Side-chain replacements in a minibinder designed against a VOC family protein

The target was a VOC family protein from Methanomassiliicoccales, and the sequence used may represent one domain of it.

Target sequence: MPLGDPHGGNFIYTNEGLPNGIAAISIPTKNVDRSIKFYVELLGLKLLSRGDDVAILSVGKDIIILRKSDVVGVDTGLYLSTESPFDLHRRLIDEGVIFVIDPKRVDIGLITRFKDDDGNIIGAIEINQ

Starting design, a minibinder of 65 residues: QEEKDMTERQKAQYKYNYVSGLRDEAKDFLDNADGYSKDDPDYKFHESLLRHFSEEEARFEKKLQ

A model of the two together, with the target as the first chain:
């Protein structure tokens, strides 16, 4: 019997404890209620729970954590999925949102990047089919 | 306070200038695209940019009347 390979290399049965997805991302804010308004009202995320120093939002099955912090204005690395970065850009320009990257083609799709009310940079992407 | 809270006309003028600049950039690309096939993804993308921001420019122009 090969060492650690009773089923010809099926590591699913040996992956105990390994990560299997991205569960949540945390976004800092100086004002949780104001950040909720941005993500819920402008971006259409769903509010799951609200506390004094934290709010939990969802977009589909994914979790966004708004966490009160004195340090804001970070590049979060978050890209929200959208069917149209162009349509999103139009909506957010109407609302006065500041863009860092206007709609742009990249290897994996079409992206745009903008600032939330705390100056954090987040993006949206339409991934190539 | 009120210097930070632009009037609705000033807000519309800012947005018009912003999207008009993006429209102009796309138009400049297309006007100088002699070497591009119409099927080139970059050419098609700039056509999409021009159409989109021309529509946005017209929308904000109405708000300035």
């Amino acid at each position: 019997m090969p060492l650690g390979d009773p089923h010809g290399g099926n590591f699913i049965y040996t992956n105990e404890g390994l990560p299997n997805g991205i569960a949540a991302i945390s976004i800092p804010t100086k004002n949780v209620d104001r950040s909720i308004k941005f993500y819920v009202e402008l971006l259409g995320l769903k509010l799951l729970s609200r506390g004094d120093d934290v709010a939990i939002l969802s977009v589909g099955k994914d979790i966004i954590i708004l966490r009160k912090s004195d340090v804001v204005g970070v590049d979060t690395g978050l890209y929200l999925s959208t069917e149209s970065p162009f349509d999103l850009h139009r909506r957010l320009i109407d609302e006065g949102v500041i863009f860092v990257i206007d709609p742009k083609r990249v290897d994996i799709g079409l992206i745009t990047r903008f600032k939330d009310d705390d100056g954090n940079i987040i993006g949206a992407i339409e991934i190539n089919q | 306070q009120e210097e930070k809270d632009m009037t609705e006309r000033q807000k519309a003028q800012y947005k018009y200038n912003y999207v008009s600049g993006l429209r102009d950039e796309a138009k400049d690309f297309l006007d100088n695209a002699d070497g591009y096939s119409k099927d080139d993804p970059d050419y098609k993308f700039h056509e999409s940019l021009l159409r989109h921001f021309s529509e946005e420019e017209a929308r904000f122009e109405k708000k300035l009347q």

The site on the target combined a helical surface, bearing Phe86, His89, Arg90, Ile93 and Asp94, with neighbouring loop and strand residues such as Asp102, Lys104 and Leu110. The binder faced it with two helices. Throughout, residues numbered up to 65 are the binder's, and higher numbers are the target's. All structures and binding effects reported here were computed, not measured.

(1) The first candidate made two replacements in the starting design's second helix, L49R and E56N. Leu49 had rested against the target's Phe86, while Glu56 had touched Arg90 and lain near the like charge of Asp94. With both swapped in, the binder ended up weaker in the prediction. No reliable bound structure emerged. A charge beside the aromatic ring or the loss of an acid beside Arg90 could have been responsible, but the two were not separated.

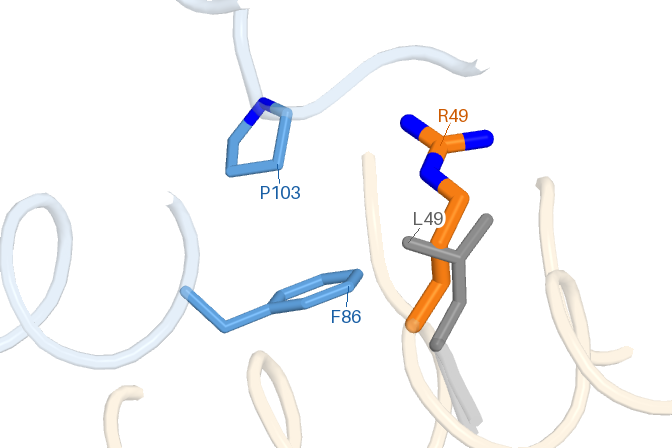
L49R near the target's Phe86 and Pro103, with the old side chain in gray, the new one in orange and target residues in blue. In every panel, a dashed line is a polar contact in that particular model; the text follows the consensus of the predictions, so the two can differ.

(2) H52E replaced a second-helix histidine that had also contacted the target's Phe86. Carrying it, the binder was expected to be weaker than the running best, still the starting design. Its position on the target was uncertain, but a carboxylate is plausibly a poor substitute for a ring against phenylalanine.

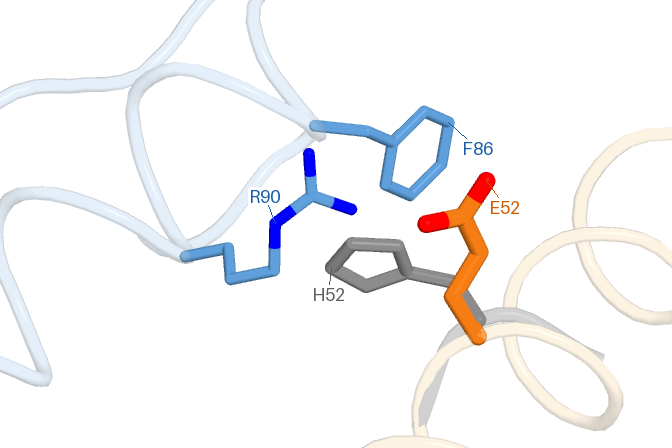
H52E beside the target's Phe86 and Arg90, with the variant superimposed on the earlier design's pose.

(3) Y18E was combined with H52Y. Tyr18, in the first helix, had touched the target's Ile93 and hydrogen-bonded to Asp102, while His52 had met Phe86. Against the target, this candidate was predicted to perform worse than the running best. Its contacts could not be assigned with confidence. Glu18 might have repelled Asp102, although either replacement could have caused the decline.

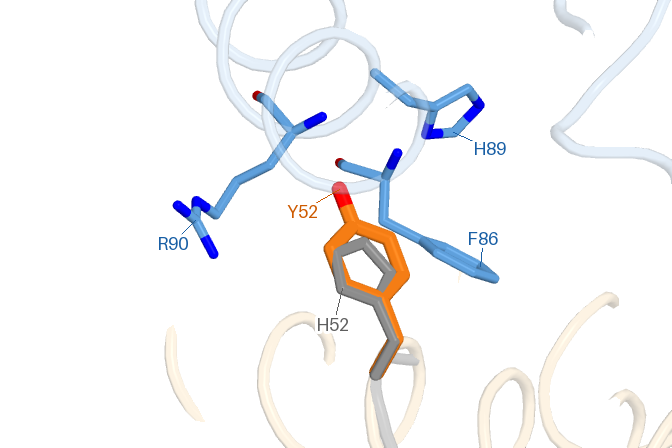
H52Y with the target's Phe86, His89 and Arg90, the variant overlaid on the earlier design's pose.

(4) Y18F and F45Q came together. The first removed the hydroxyl with which Tyr18 could bond to the target's Asp102, and the second removed a second-helix ring seated among Phe86, Lys104 and Leu110. Swapping them in left a weaker predicted binder. No dependable complex was obtained, so the lost hydrogen bond and the lost nonpolar surface both remained possible causes.

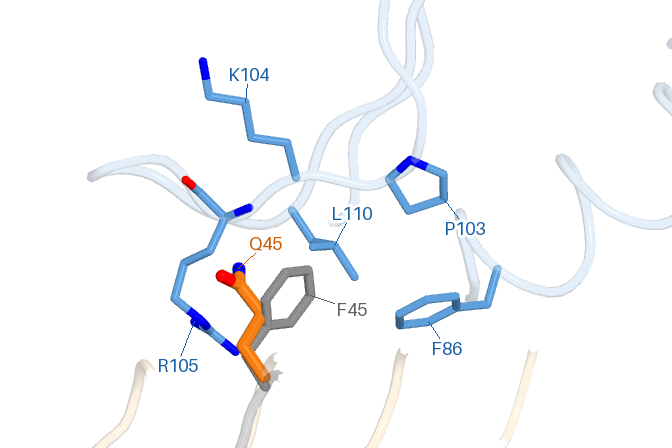
F45Q among the target's Phe86, Lys104 and Leu110, with the variant placed on the earlier design's pose.

(5) F45V changed only the ring lying against the target's Phe86, Lys104 and Leu110. With valine there, the binder was computed to be weaker than the running best. It could not be placed reliably on the target. Valine is nonpolar but short, which suggested that this position needed reach as well as hydrophobicity.

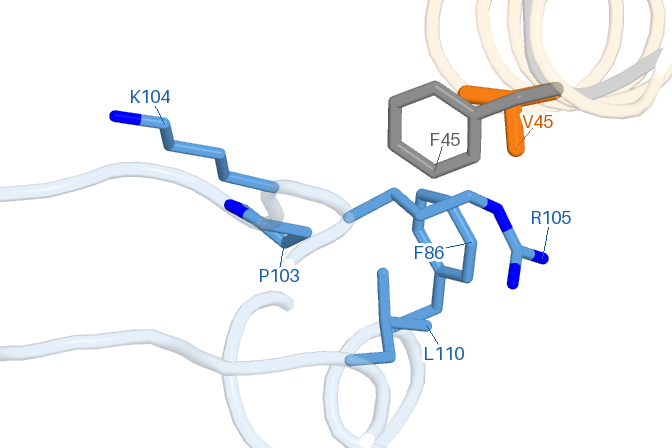
F45V near the target's Phe86, Lys104 and Leu110, with the variant superimposed on the earlier design's pose.

(6) H52Y was next made alone, enlarging the ring that had touched the target's Phe86. The candidate performed worse in the prediction, and the starting design remained the running best. Its binding geometry was unresolved, but an aromatic ring alone was apparently not enough to stand in for histidine.

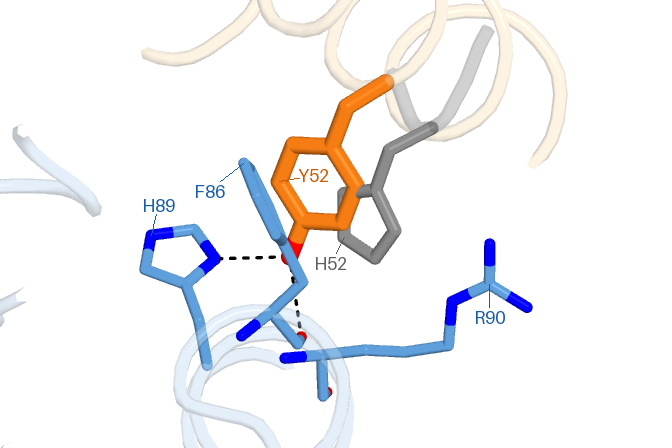
H52Y beside the target's Phe86, His89 and Arg90.

(7) E3F altered a loop near the binder's amino terminus, where Glu3 had made no persistent contact with the target. With phenylalanine swapped in, the binder ended up far stronger in the prediction and became the running best. Phe3 lay against the target's Glu95 and Gly96, and Tyr18 gained packing against Asp102. Glycine leaves the backbone accessible to a flat ring, which probably supplied an extra anchor. Removing a negative charge near an acidic surface may also have helped.

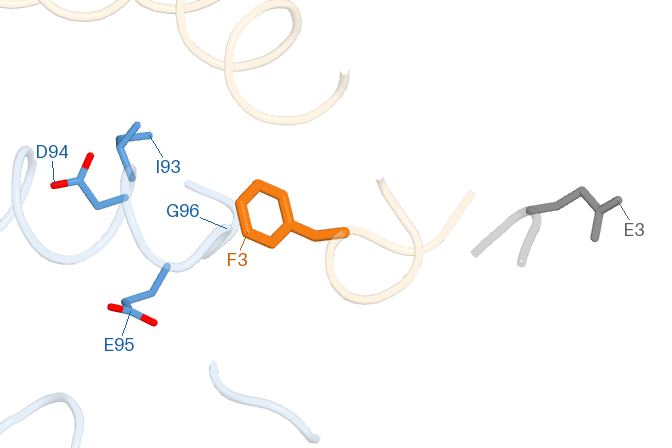
E3F with the target's Asp94, Glu95 and Gly96, the old binder overlaid on the new pose.

(8) With Phe3 carried forward, Y14I replaced a first-helix tyrosine that had only grazed the target's Ile98. Carrying it, the binder was expected to be far weaker than the running best. Ile14 had no lasting target contact, and Tyr18 lost its packing against Asp102, although Glu56 gained a salt bridge to Arg90. The direct contacts did not explain so large a loss; Tyr14 may have supported the neighbouring Tyr18 or the helix itself.

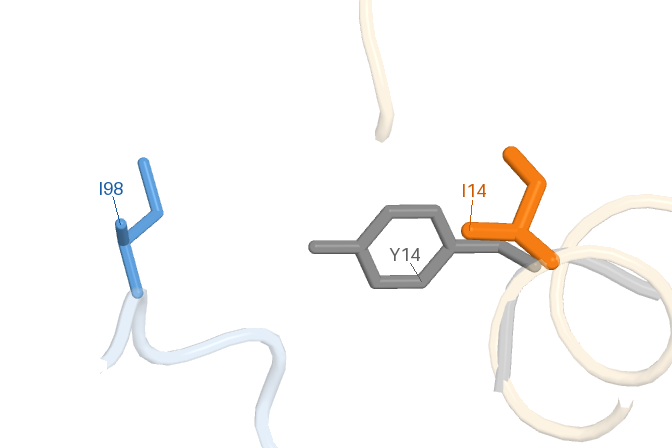
Y14I beside the target's Ile98.

(9) F3I exchanged the loop ring covering the target's Glu95 and Gly96 for a branched aliphatic side chain. Against the target, this candidate was predicted to perform far worse than the running best. Ile3 touched Ile98 instead, and Glu56 again paired with Arg90. The benefit of Phe3 therefore seemed to depend on its shape and placement, beyond the mere removal of glutamate.

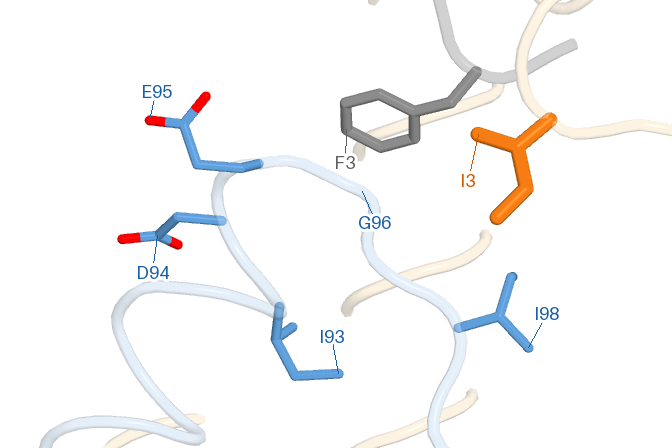
F3I near the target's Glu95, Gly96 and Ile98.

(10) H52Y was repeated in the design containing Phe3, where His52 still contacted the target's Phe86. Swapping it in produced a far weaker predicted binder. Tyr52 kept that contact and hydrogen-bonded to His89 and the backbone of Arg90, while Glu56 formed a salt bridge to Arg90. However, packing was lost between Lys15 and Ile93 and between Tyr18 and Asp102. Accommodating the longer ring may have eased the first helix away from the target.

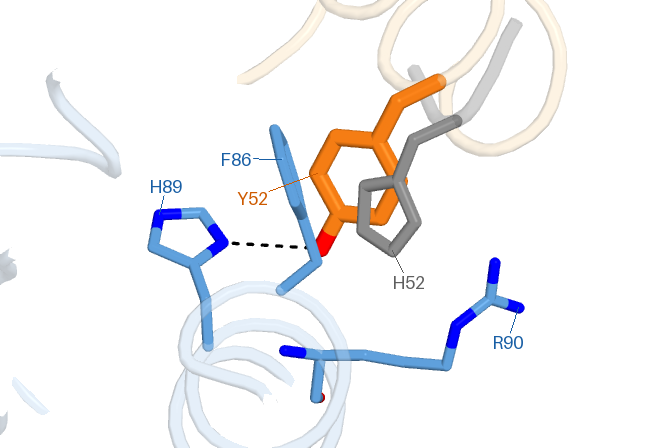
H52Y among the target's Phe86, His89 and Arg90.

(11) F45I replaced the ring that, in the running best, touched the target's Phe86, Lys104, Arg105 and Leu110. Carrying isoleucine, the binder was computed to be far weaker. No trustworthy bound arrangement was found. As with valine, a branched aliphatic side chain probably could not span the patch covered by phenylalanine.

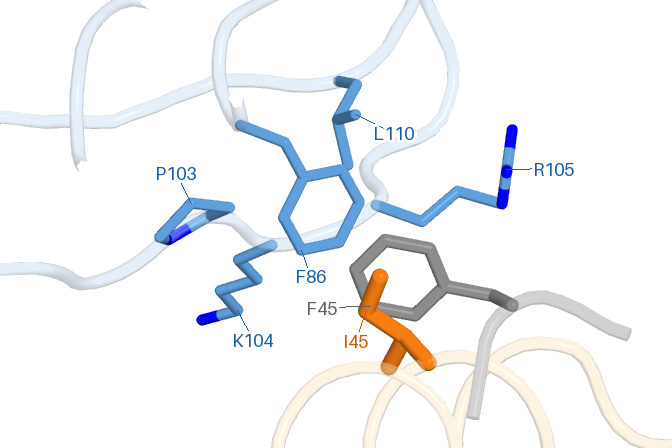
F45I with the target's Phe86, Lys104, Arg105 and Leu110.

(12) H52Q put a flexible amide in place of the ring adjoining the target's Phe86. The candidate's predicted performance was far worse than that of the running best. Gln52 still touched Phe86, and Glu56 gained the salt bridge to Arg90, so the contacts offered no clear explanation. Together with glutamate and tyrosine, the result suggested a preference for histidine's compact polar ring.

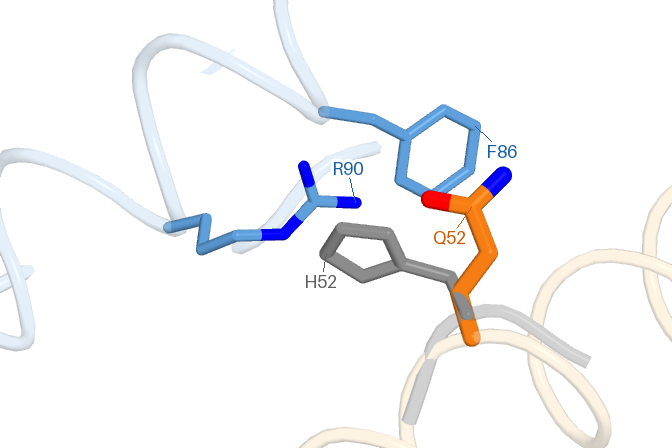
H52Q beside the target's Phe86 and Arg90.

(13) E56D shortened the acid that had leaned on the target's Arg90 close to the negatively charged Asp94. With aspartate swapped in, the binder ended up stronger in the prediction and became the running best. Asp56 kept the contact with Arg90 and formed a salt bridge to it. The same arginine gained a salt bridge from the binder's Glu55 and hydrogen bonds from the side chain and backbone of His52. The shorter acid probably helped organise this network while easing repulsion from Asp94.

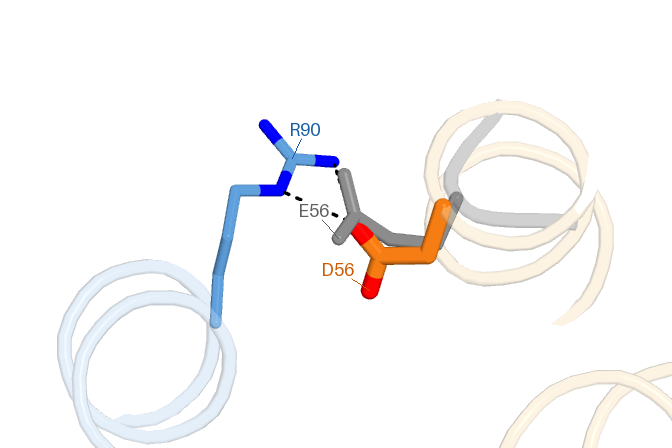
E56D beside the target's Arg90.

(14) In the design now bearing Phe3 and Asp56, Y18H replaced the tyrosine that lay against the target's Ile93 and Asp102 and hydrogen-bonded to the latter. Carrying histidine, the binder was expected to be weaker than the running best. His18 preserved the Ile93 contact and the hydrogen bond but no longer packed against Asp102, suggesting that the larger ring's surface also mattered.

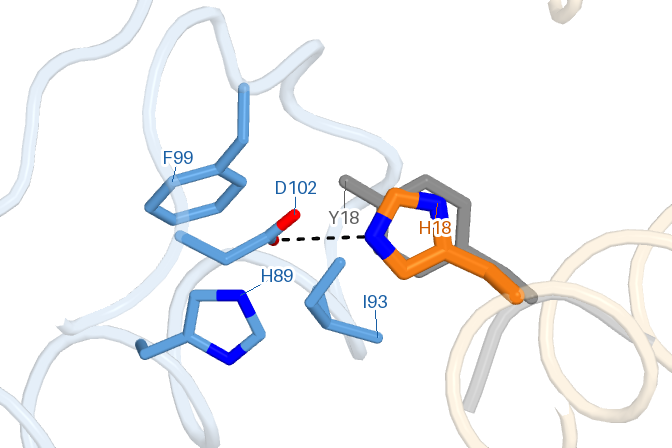
Y18H near the target's Ile93, Phe99 and Asp102.

(15) D56L substituted a nonpolar side chain for the aspartate paired with the target's Arg90. Against the target, this candidate was predicted to perform far worse than the running best. Leu56 touched Arg90 but could form no salt bridge. His52 lost its hydrogen bond to the backbone of Phe86 and its own backbone bond to Arg90, and Lys15 left Ile93. New contacts, from Phe45 to Pro103 and from His52 to His89, apparently could not offset the disrupted polar network.

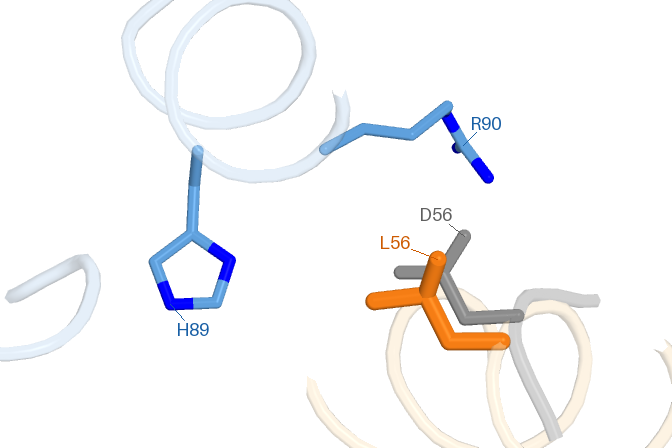
D56L with the target's His89 and Arg90.

(16) Y18W and F45Y enlarged two aromatic residues. Tyr18 had engaged the target's Ile93 and Asp102, and Phe45 had met Phe86, Lys104, Arg105 and Leu110. Swapping both in gave a far weaker predicted binder. Both rings kept those partners, Trp18 also reached Ile98 and Phe99, and Tyr45 hydrogen-bonded to the backbone of Pro103 and Arg105. Trp18 held Asp102 by a hydrogen bond only, however, and the binder's Arg59 lost its packing against Arg90. These contacts did not readily explain the decline. Crowding or the cost of burying a hydroxyl may have contributed, but neither replacement was tested alone.

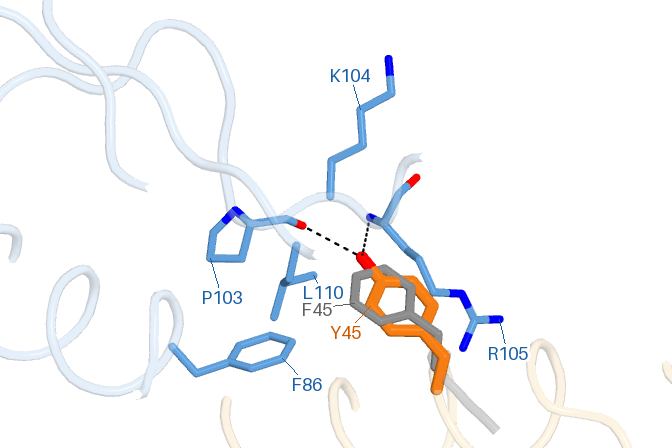
F45Y among the target's Phe86, Pro103, Lys104, Arg105 and Leu110.

(17) K15L was paired with L49M. Lys15, in the first helix, had touched the target's Ile93 and Asp94 and hydrogen-bonded to the latter's backbone, while Leu49 had contacted Phe86. Carrying both, the binder was expected to be stronger and became the running best. Leu15 retained only the Ile93 contact, and Met49 stayed against Phe86. Elsewhere, Phe3 reached Asp94, Pro41 reached Arg105 and Phe45 reached Pro103, while Ser48 left Phe86. Leucine may have suited the nonpolar Ile93, and flexible methionine may have let the second helix settle, but their contributions could not be separated.

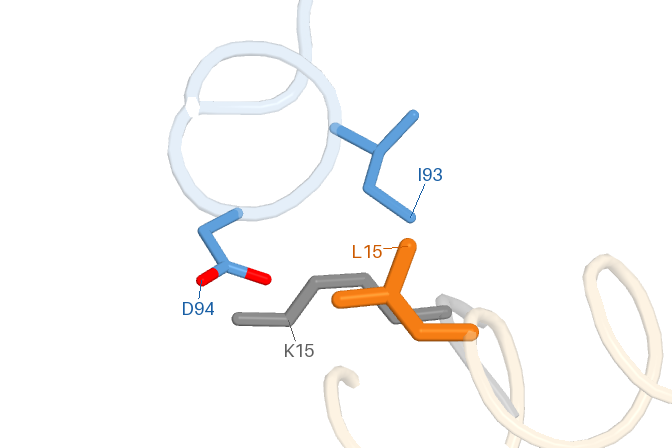
K15L beside the target's Ile93 and Asp94.

The best design overall carried E3F, K15L, L49M and E56D. It was predicted to bind far better than the starting design, and its interface was modelled with confidence.

Final sequence: QEFKDMTERQKAQYLYNYVSGLRDEAKDFLDNADGYSKDDPDYKFHESMLRHFSEDEARFEKKLQ

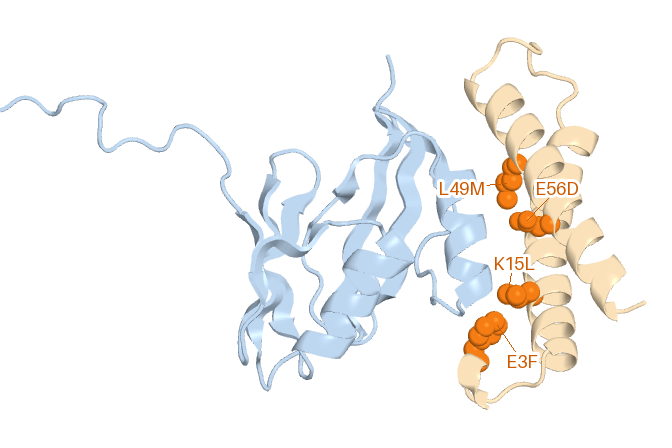
The whole final complex, with the target in pale blue, the binder in pale orange and the side chains that differ from the start as orange spheres.

Taken together, the predictions favored a binder anchored by particular aromatic side chains: phenylalanine at position 3 over the target's Glu95 and Gly96, tyrosine at 18 across Ile93 and Asp102, and phenylalanine at 45 between Phe86 and the strand residues. Around the target's Arg90 they favored a polar network, with histidine at 52 and aspartate at 56, joined by Glu55. Leucine at 15 and methionine at 49, facing Ile93 and Phe86, were favored as a pair, and tyrosine was preferred to isoleucine at 14 despite its marginal contact.

The predictions disfavored branched aliphatic side chains at positions 3 and 45, a smaller ring at 18, a nonpolar residue at 56, every replacement tried for His52, and joint enlargement of the rings at 18 and 45. Added hydrogen bonds or salt bridges did not by themselves ensure better predicted binding. The target appeared to reward closely fitting rings and a short acid placed beside Arg90.